A histidine stands among the largely nonpolar side chains on one sheet of the target, a cupin domain-containing protein from Alphaproteobacteria. An 82-residue minibinder lays its helices over this face and pairs its second strand with the sheet's edge. All structures and binding outcomes here are computational estimates, and none has been measured.

Target sequence: MSLPSGVTMQWLMEDAIDPQAGLSLARMTVAPGVTSPAHRHPDCSEAVHVLSGRIEQRRGSDWLPLEPGETVLIPRGALHQTRNVGSEVAELMVAYSNGARICLPET

Starting binder: MEEEERVFPGYKSLRVKLKLKLDDGTEVEVEFTFVMIVDDEMDDDSLELIALFLVFVALLKAGKVNVEFLKKYTEKVLEELR

Predicted starting complex, target first:
């Protein structure tokens, strides 16, 4: 799946890099005002950690604000979405509990 | 592992503290706050991600991030969390 405009991903760990990784870890950036498409992972859990900047993580109709140093856990199959409500690029670490995530869009 | 409640409707927070000793004798202490959906259980998936992030931050502070260390120390920390 191609990344939306204003989002970058740099993978540090995943099965495509090391076939026996078994986990995924990436550095993610989100430009100011960008909202990523909502999606879910039926085969793994996800964690999103804020290195710098400020984001909001969607849960249903609510948006959970996250500040630097905070991490949200997203259970397997849960619909989620990230947006940068700040004025600077948000820098995040994202982890997945397997090395080859399935990504399903919000239908 | 320390548990701390933060009032967010539908969420709770968990503070986790780790002291990691690397093979070269380096020791790094890190502390994370995890924010979780209230109806989540701490299953193996969640424990793996907690371990991974704790190790990543520890290695970052020590200037030693690489995939092999991430895999090695994440497995070690995960065993301790269980």
């Amino acid at each position: 799946m191609s990344l939306p405009s204003g989002v970058t991903m740099q993978w540090l760990m995943e099965d495509a890099i090391d076939p026996q990784a078994g986990l995924s870890l990436a550095r993610m950036t989100v430009a100011p005002g960008v909202t990523s498409p909502a999606h879910r992972h039926p085969d793994c859990s996800e964690a999103v950690h804020v290195l710098s900047g400020r984001i909001e993580q969607r849960r249903g109709s609510d948006w959970l604000p996250l500040e630097p140093g905070e991490t949200v856990l997203i259970p397997r199959g849960a619909l989620h979405q990230t947006r940068n409500v700040g004025s600077e690029v948000a820098e995040l670490m994202v982890a997945y509990s397997n090395g080859a995530r399935i990504c399903l869009p919000e239908t | 592992m320390e548990e701390e409640e933060r009032v967010f409707p539908g969420y709770k927070s968990l503070r986790v503290k780790l002291k990691l000793k690397l093979d070269d004798g380096t020791e790094v202490e890190v502390e994370f706050t995890f924010v979780m959906i209230v109806d989540d259980e701490m299953d193996d998936d969640s424990l793996e991600l907690i371990a991974l992030f704790l190790v990543f931050v520890a290695l970052l502070k020590a200037g030693k991030v690489n995939v092999e260390f991430l895999k090695k120390y994440t497995e070690k920390v995960l065993e301790e969390l269980r």

Every swap is made on the binder, and each variant is built on and compared with the working design, the best so far.

The first variant carries G10→R and R82→K, both in loops. G10 only grazes target R59, and R82 has no lasting contact. The variant shows essentially unchanged predicted binding. Neither new side chain settles against the target, which probably explains the indifference. The start remains the working design.

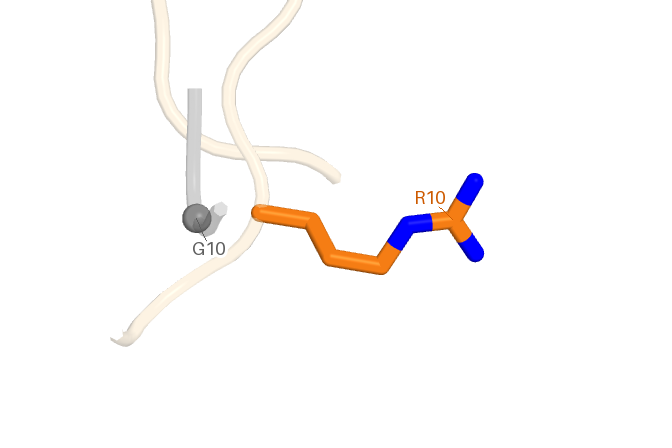
G10→R with the old binder laid onto the new pose, the old side chain gray and the new one orange; target residues, blue in other close-ups, are too distant to be drawn. In every panel, a dashed line is a polar contact in that particular model; the text goes by what most predictions agree on, which may be fewer bonds.

I37→E replaces a second-strand isoleucine that rests against target R59. With the working design as the baseline, it raises predicted affinity. The glutamate keeps that contact and adds a salt bridge to R59, so the likely gain is a carboxylate that answers the arginine's charge while the carbon stem still lies alongside it. E37 is carried forward.

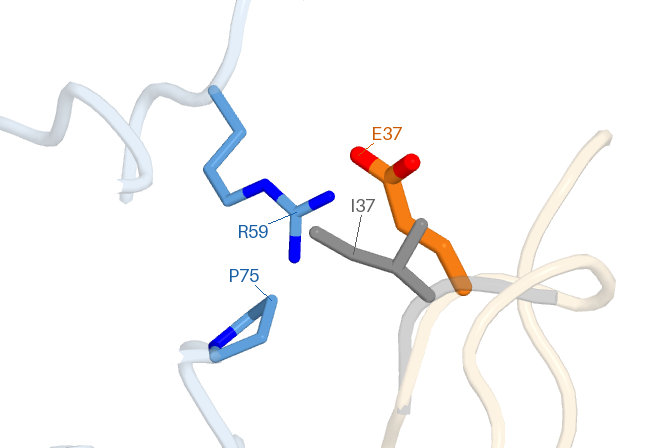
I37→E beside target R59 and P75.

R6→T and D45→L come together. Loop residue R6 forms a salt bridge with target E70, while D45, in the first helix, pairs with target R76 and hydrogen-bonds to target S45 and S97. The swaps make for a far worse predicted binder. T6 has no stable contact, and L45 merely leans on R76. Losing these polar links plausibly accounts for the drop, though the cost cannot be divided between the swaps. Neither is kept.

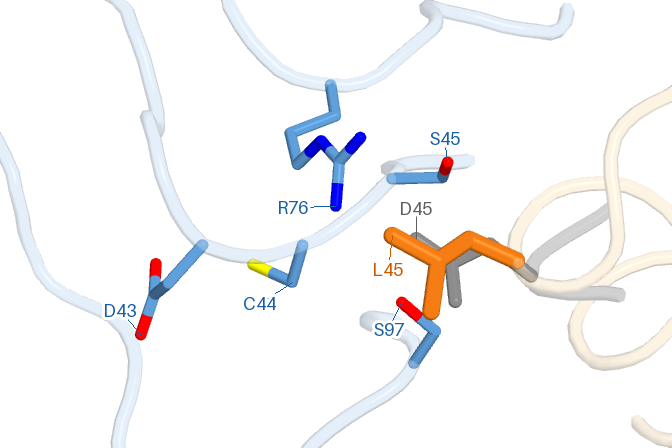
D45→L among target C44, S45, R76 and S97.

F8→Y and F53→Y each add a hydroxyl. F8 lies in a loop over target D62, L64 and P65, and F53 reaches from the first helix to target A47, H49, M93, V94 and A95. With both included, the binder is expected to track the working design closely. Y8 stays on L64 and P65, and Y53 hydrogen-bonds to the target backbone at A47, M93 and A95. Those bonds may only repay the cost of taking a hydroxyl out of water. The working design stands.

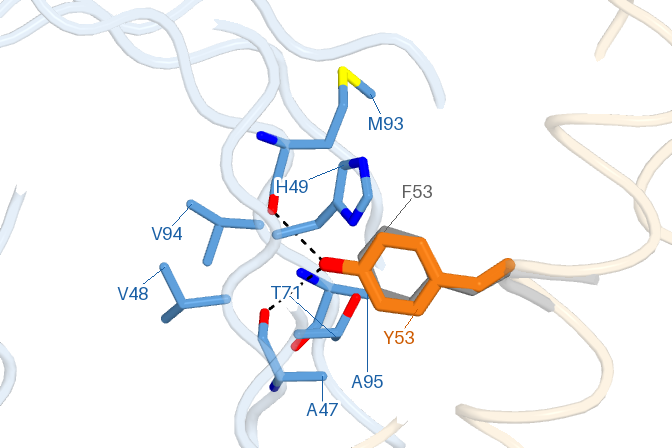
F53→Y facing target A47, H49, T71, M93 and A95.

Next are L49→K and K71→Y. L49, in the first helix, nestles between target S45 to A47 and A95 to S97. K71, in the second, touches target M13 and pairs with target D18. Predicted binding is sharply down. K49 hydrogen-bonds to S45 but leaves the A95 to S97 stretch, and Y71 only skims target Q20 and A21. A charge in a leucine's sheltered seat is a likely cause, although the lost contacts at binder position 71 may contribute. Both are dropped.

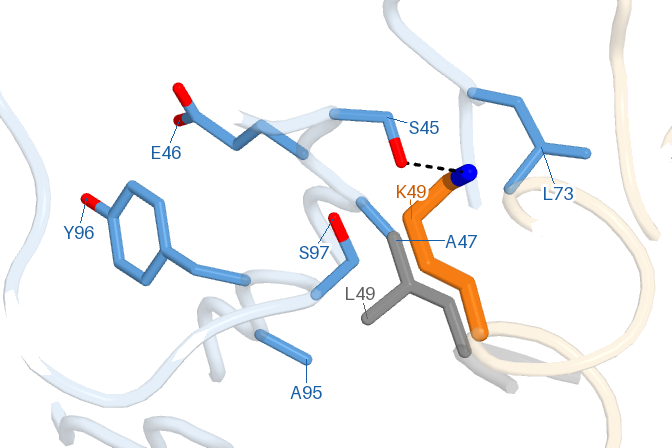
L49→K with target S45 to A47, L73 and A95 to S97.

F8→Y returns, now with V67→P in the second helix. F8 covers target D62, L64 and P65, while V67 brushes target L12 and D18. The modelled interaction is largely undisturbed. Y8 again holds L64 and P65, and P67 remains faintly in touch with L12. Proline is probably tolerated because it sits near the start of the helix, where its missing amide hydrogen matters little. Neither swap is adopted.

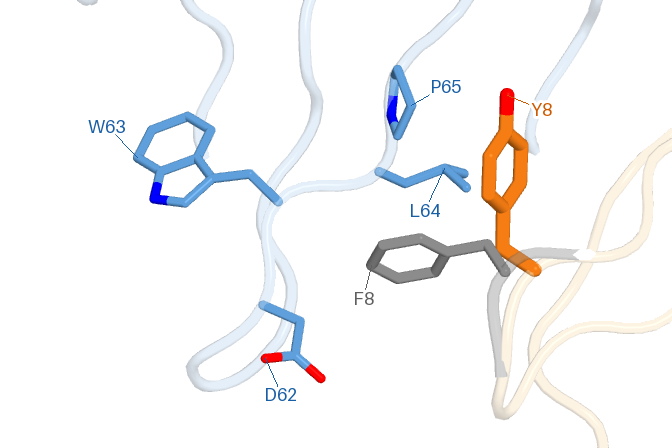
F8→Y beside target D62, W63, L64 and P65.

L52→A and L70→V shorten a leucine on each helix, the first touching target L23 and the second target L25. This variant shows reduced predicted binding. A52 scarcely reaches L23, V70 contacts target M13 instead of L25, and binder D45 sits less snugly on target S45 and S97. Thinner cover over the target's leucines is a reasonable explanation, with either swap possibly responsible. The binder keeps both leucines.

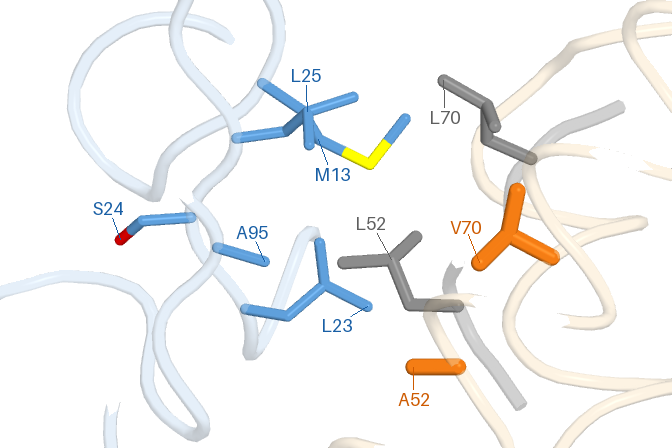
L52→A and L70→V near target M13, L23 and L25.

F32→E and F53→I replace aromatic rings around target H49. F32, on the second strand, also touches target T71, and F53 also covers target A47 and M93 to A95. Relative to the working design, the pair raises predicted affinity greatly. I53 rests on H49, while E32 makes only glancing contact with H49 and target G69. These sparser contacts do not explain so large a gain. Relief of crowding around the histidine is possible, but neither swap is tested alone. Both enter the working design.

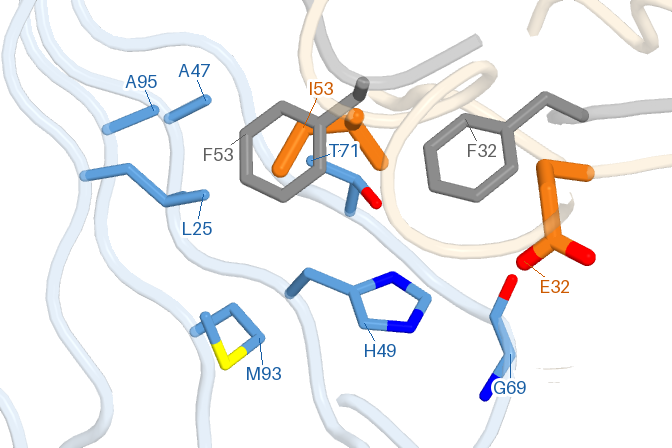
F53→I and F32→E around target H49, with A47, G69, T71 and M93.

E32→D shortens the new glutamate, which hovers near target H49 and G69. It makes for a practically unchanged binder in the prediction. D32 hydrogen-bonds to target H49 and T71, but at the sheet's edge such bonds may be worth little more than bonds to water. E32 stays.

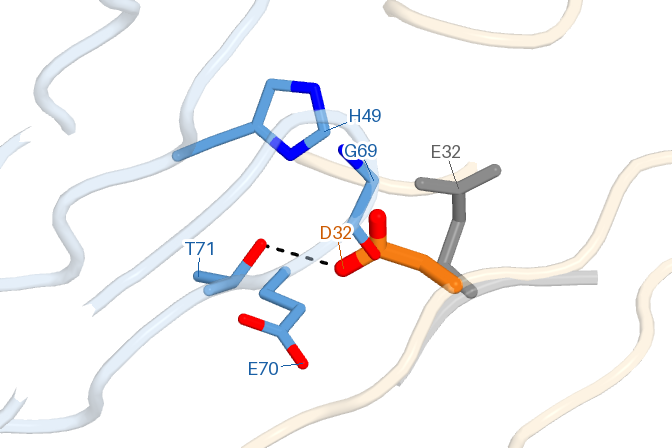
E32→D beside target H49, G69, E70 and T71.

F8→D is paired with F56→L. F8 now spans target D62 to P65, and F56, in the first helix, lies on target L25 and M93. With these included, the binder is predicted to stay level with the working design. D8 retains only L64, while L56 keeps both L25 and M93, which suggests that neither ring is essential. The swaps are not carried forward.

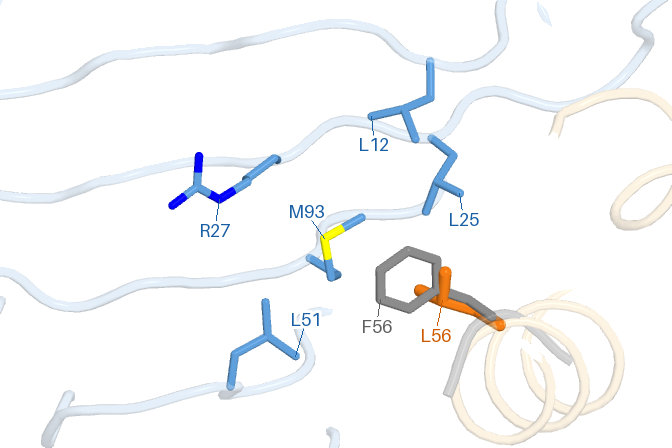
F56→L near target L12, L25, R27, L51 and M93.

F34→Y and L52→Y introduce tyrosines where second-strand F34 meets target T71 and L73 and where L52 meets target L23 and L25. Computed binding is down against the working design. Both tyrosines keep the old partners, and Y52 adds target M13, while binder L70 loses M13 and binder E48 loses L23. The bulkier Y52 may displace its neighbours, or either hydroxyl may be poorly accommodated. Both are set aside.

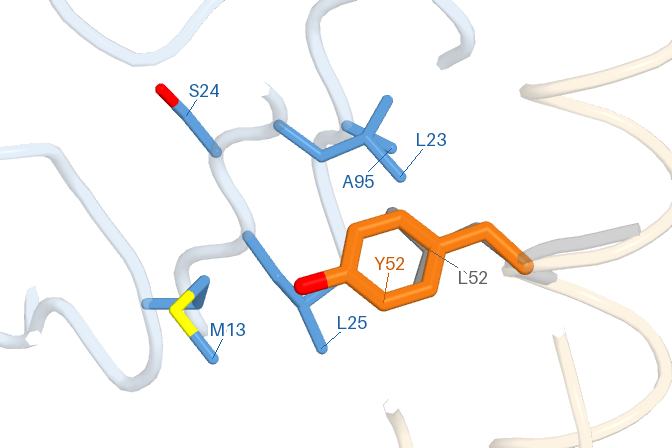
L52→Y over target M13, L23, L25 and A95.

F34→L comes with D40→I. F34 sits on target T71 and L73, and loop residue D40 pairs with target R59 and touches target P75. The modelled interaction is undermined. L34 no longer reaches L73, I40 keeps P75 without the salt bridge, and binder R6 parts from target E70. Reduced cover of the target's edge strand may matter, as may the lost charge pairs. F34 and D40 remain.

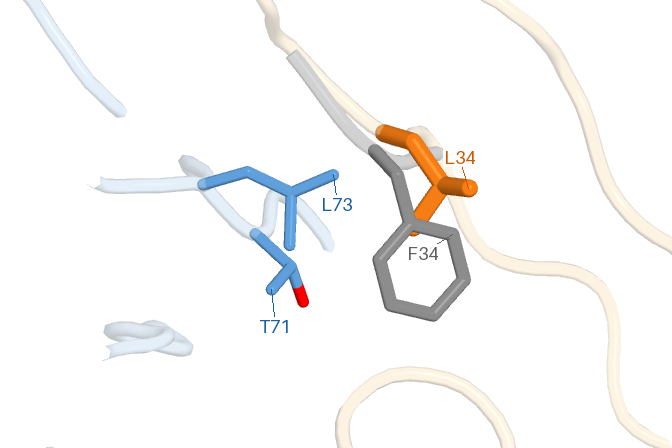
F34→L against target T71 and L73.

F56→G removes the side chain lying on target L25 and M93, and K71→M replaces the lysine paired with target D18. The variant shows improved predicted binding. G56 has little contact, but M71 settles against target M13, D18, Q20 and A21, and binder L52 and I53 pick up target A95 and A47, respectively. Methionine's flexible, nonpolar chain may suit that target loop, and removing the ring may let the first helix sit closer. Their shares are unresolved, and both join the working design.

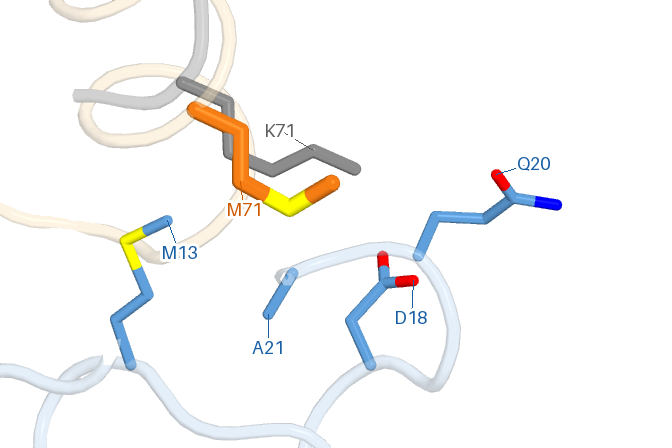
K71→M among target M13, D18, Q20 and A21.

L70→P changes a second-helix leucine that now contacts target L12, M13 and L25. Set against the working design, it lowers predicted affinity steeply. P70 holds none of these contacts. The swap probably uncovers a nonpolar patch, and proline may also distort the helix. L70 is retained.

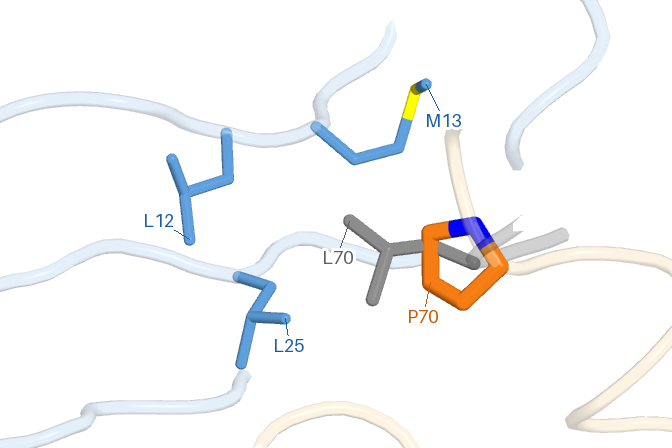
L70→P opposite target L12, M13 and L25.

L70→H alters the same contact with target L12, M13 and L25, alongside T74→I, further along the helix, where the threonine just brushes target L23. Together they make for a much worse predicted binder. Neither new residue engages the target steadily, and binder F69 takes up M13 and L25 without rescuing the result. Given the proline variant, loss of the leucine is the likelier cause, since polar histidine is a poor match for this patch. Neither swap is kept.

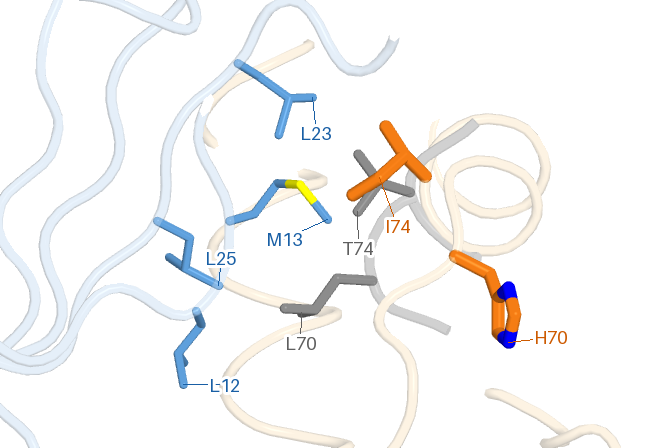
L70→H and T74→I near target L12, M13, L23 and L25.

Y11→V and E32→S alter the strands, where Y11 touches target L64 and E32 now rests on target H49. With both present, the binder is expected to roughly match the working design. V11 only grazes target R59, while S32 hydrogen-bonds to target H49, T71 and the backbone of G69. Binder D40 loses its hold on target R59 and P75. Gains and losses may cancel, or these peripheral contacts may count for little. The working design is unchanged.

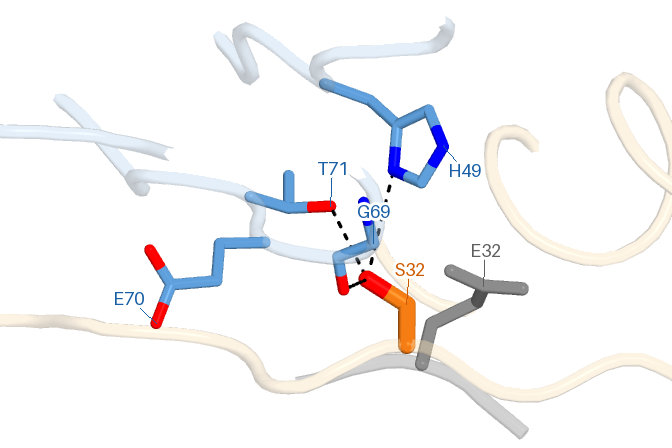
E32→S beside target H49, G69, E70 and T71.

S46→L and L60→E both lie in the first helix. S46 skims target L73, and L60 contacts target R27, L51 and M93. Predicted binding is about flat. L46 makes fuller contact with L73, and E60 forms a salt bridge with R27, keeping M93 but giving up L51. The new contacts perhaps just offset the lost nonpolar one, and neither swap is taken up.

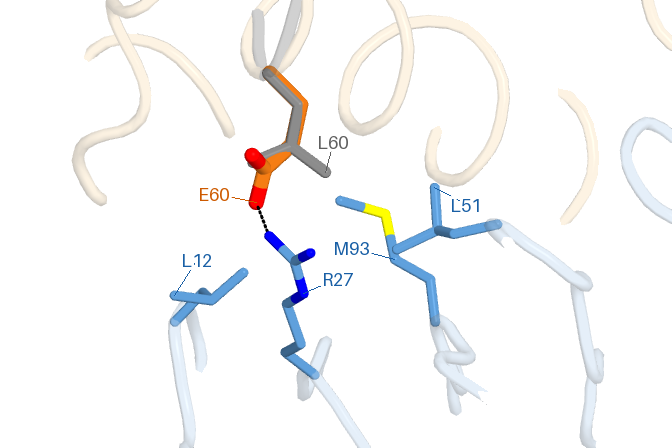
L60→E near target L12, R27, L51 and M93.

The best design overall carries F32→E, I37→E, F53→I, F56→G and K71→M. It is predicted to bind far better than the start, with a confidently modelled interface.

Final binder: MEEEERVFPGYKSLRVKLKLKLDDGTEVEVEETFVMEVDDEMDDDSLELIALILVGVALLKAGKVNVEFLMKYTEKVLEELR

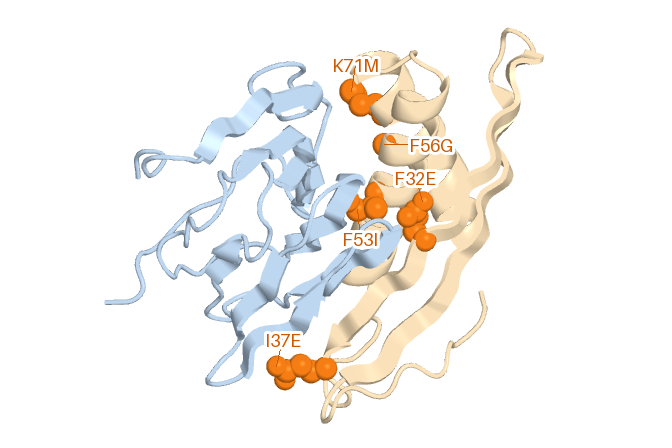
The whole final complex, with the target pale blue, the binder pale orange and side chains that differ from the start as orange spheres.

The predictions favor a binder that pairs its backbone at T33 and V35 with target G69, T71 and L73 and covers the adjoining face with medium-sized nonpolar side chains. Binder L70, on target L12, M13 and L25, has the clearest support. Binder L49, L52 and F34 also appear worth keeping, though that evidence comes from paired swaps. At the rim, acidic groups facing the target's arginines are favored: binder E37 at target R59 and, less cleanly isolated, binder D45 at target R76.

On the binder, E32 with I53 and G56 with M71 are favored as pairs, while positions 8, 10, 11, 46, 60, 67 and 82 tolerate the swaps tried, and position 32 accepts glutamate, aspartate or serine. The predictions argue against proline or histidine at 70 and, more tentatively, a charge at 49, a nonpolar residue at 45, and shrinking or enlarging 34 or 52. Extra hydrogen bonds around target H49 bring no predicted gain.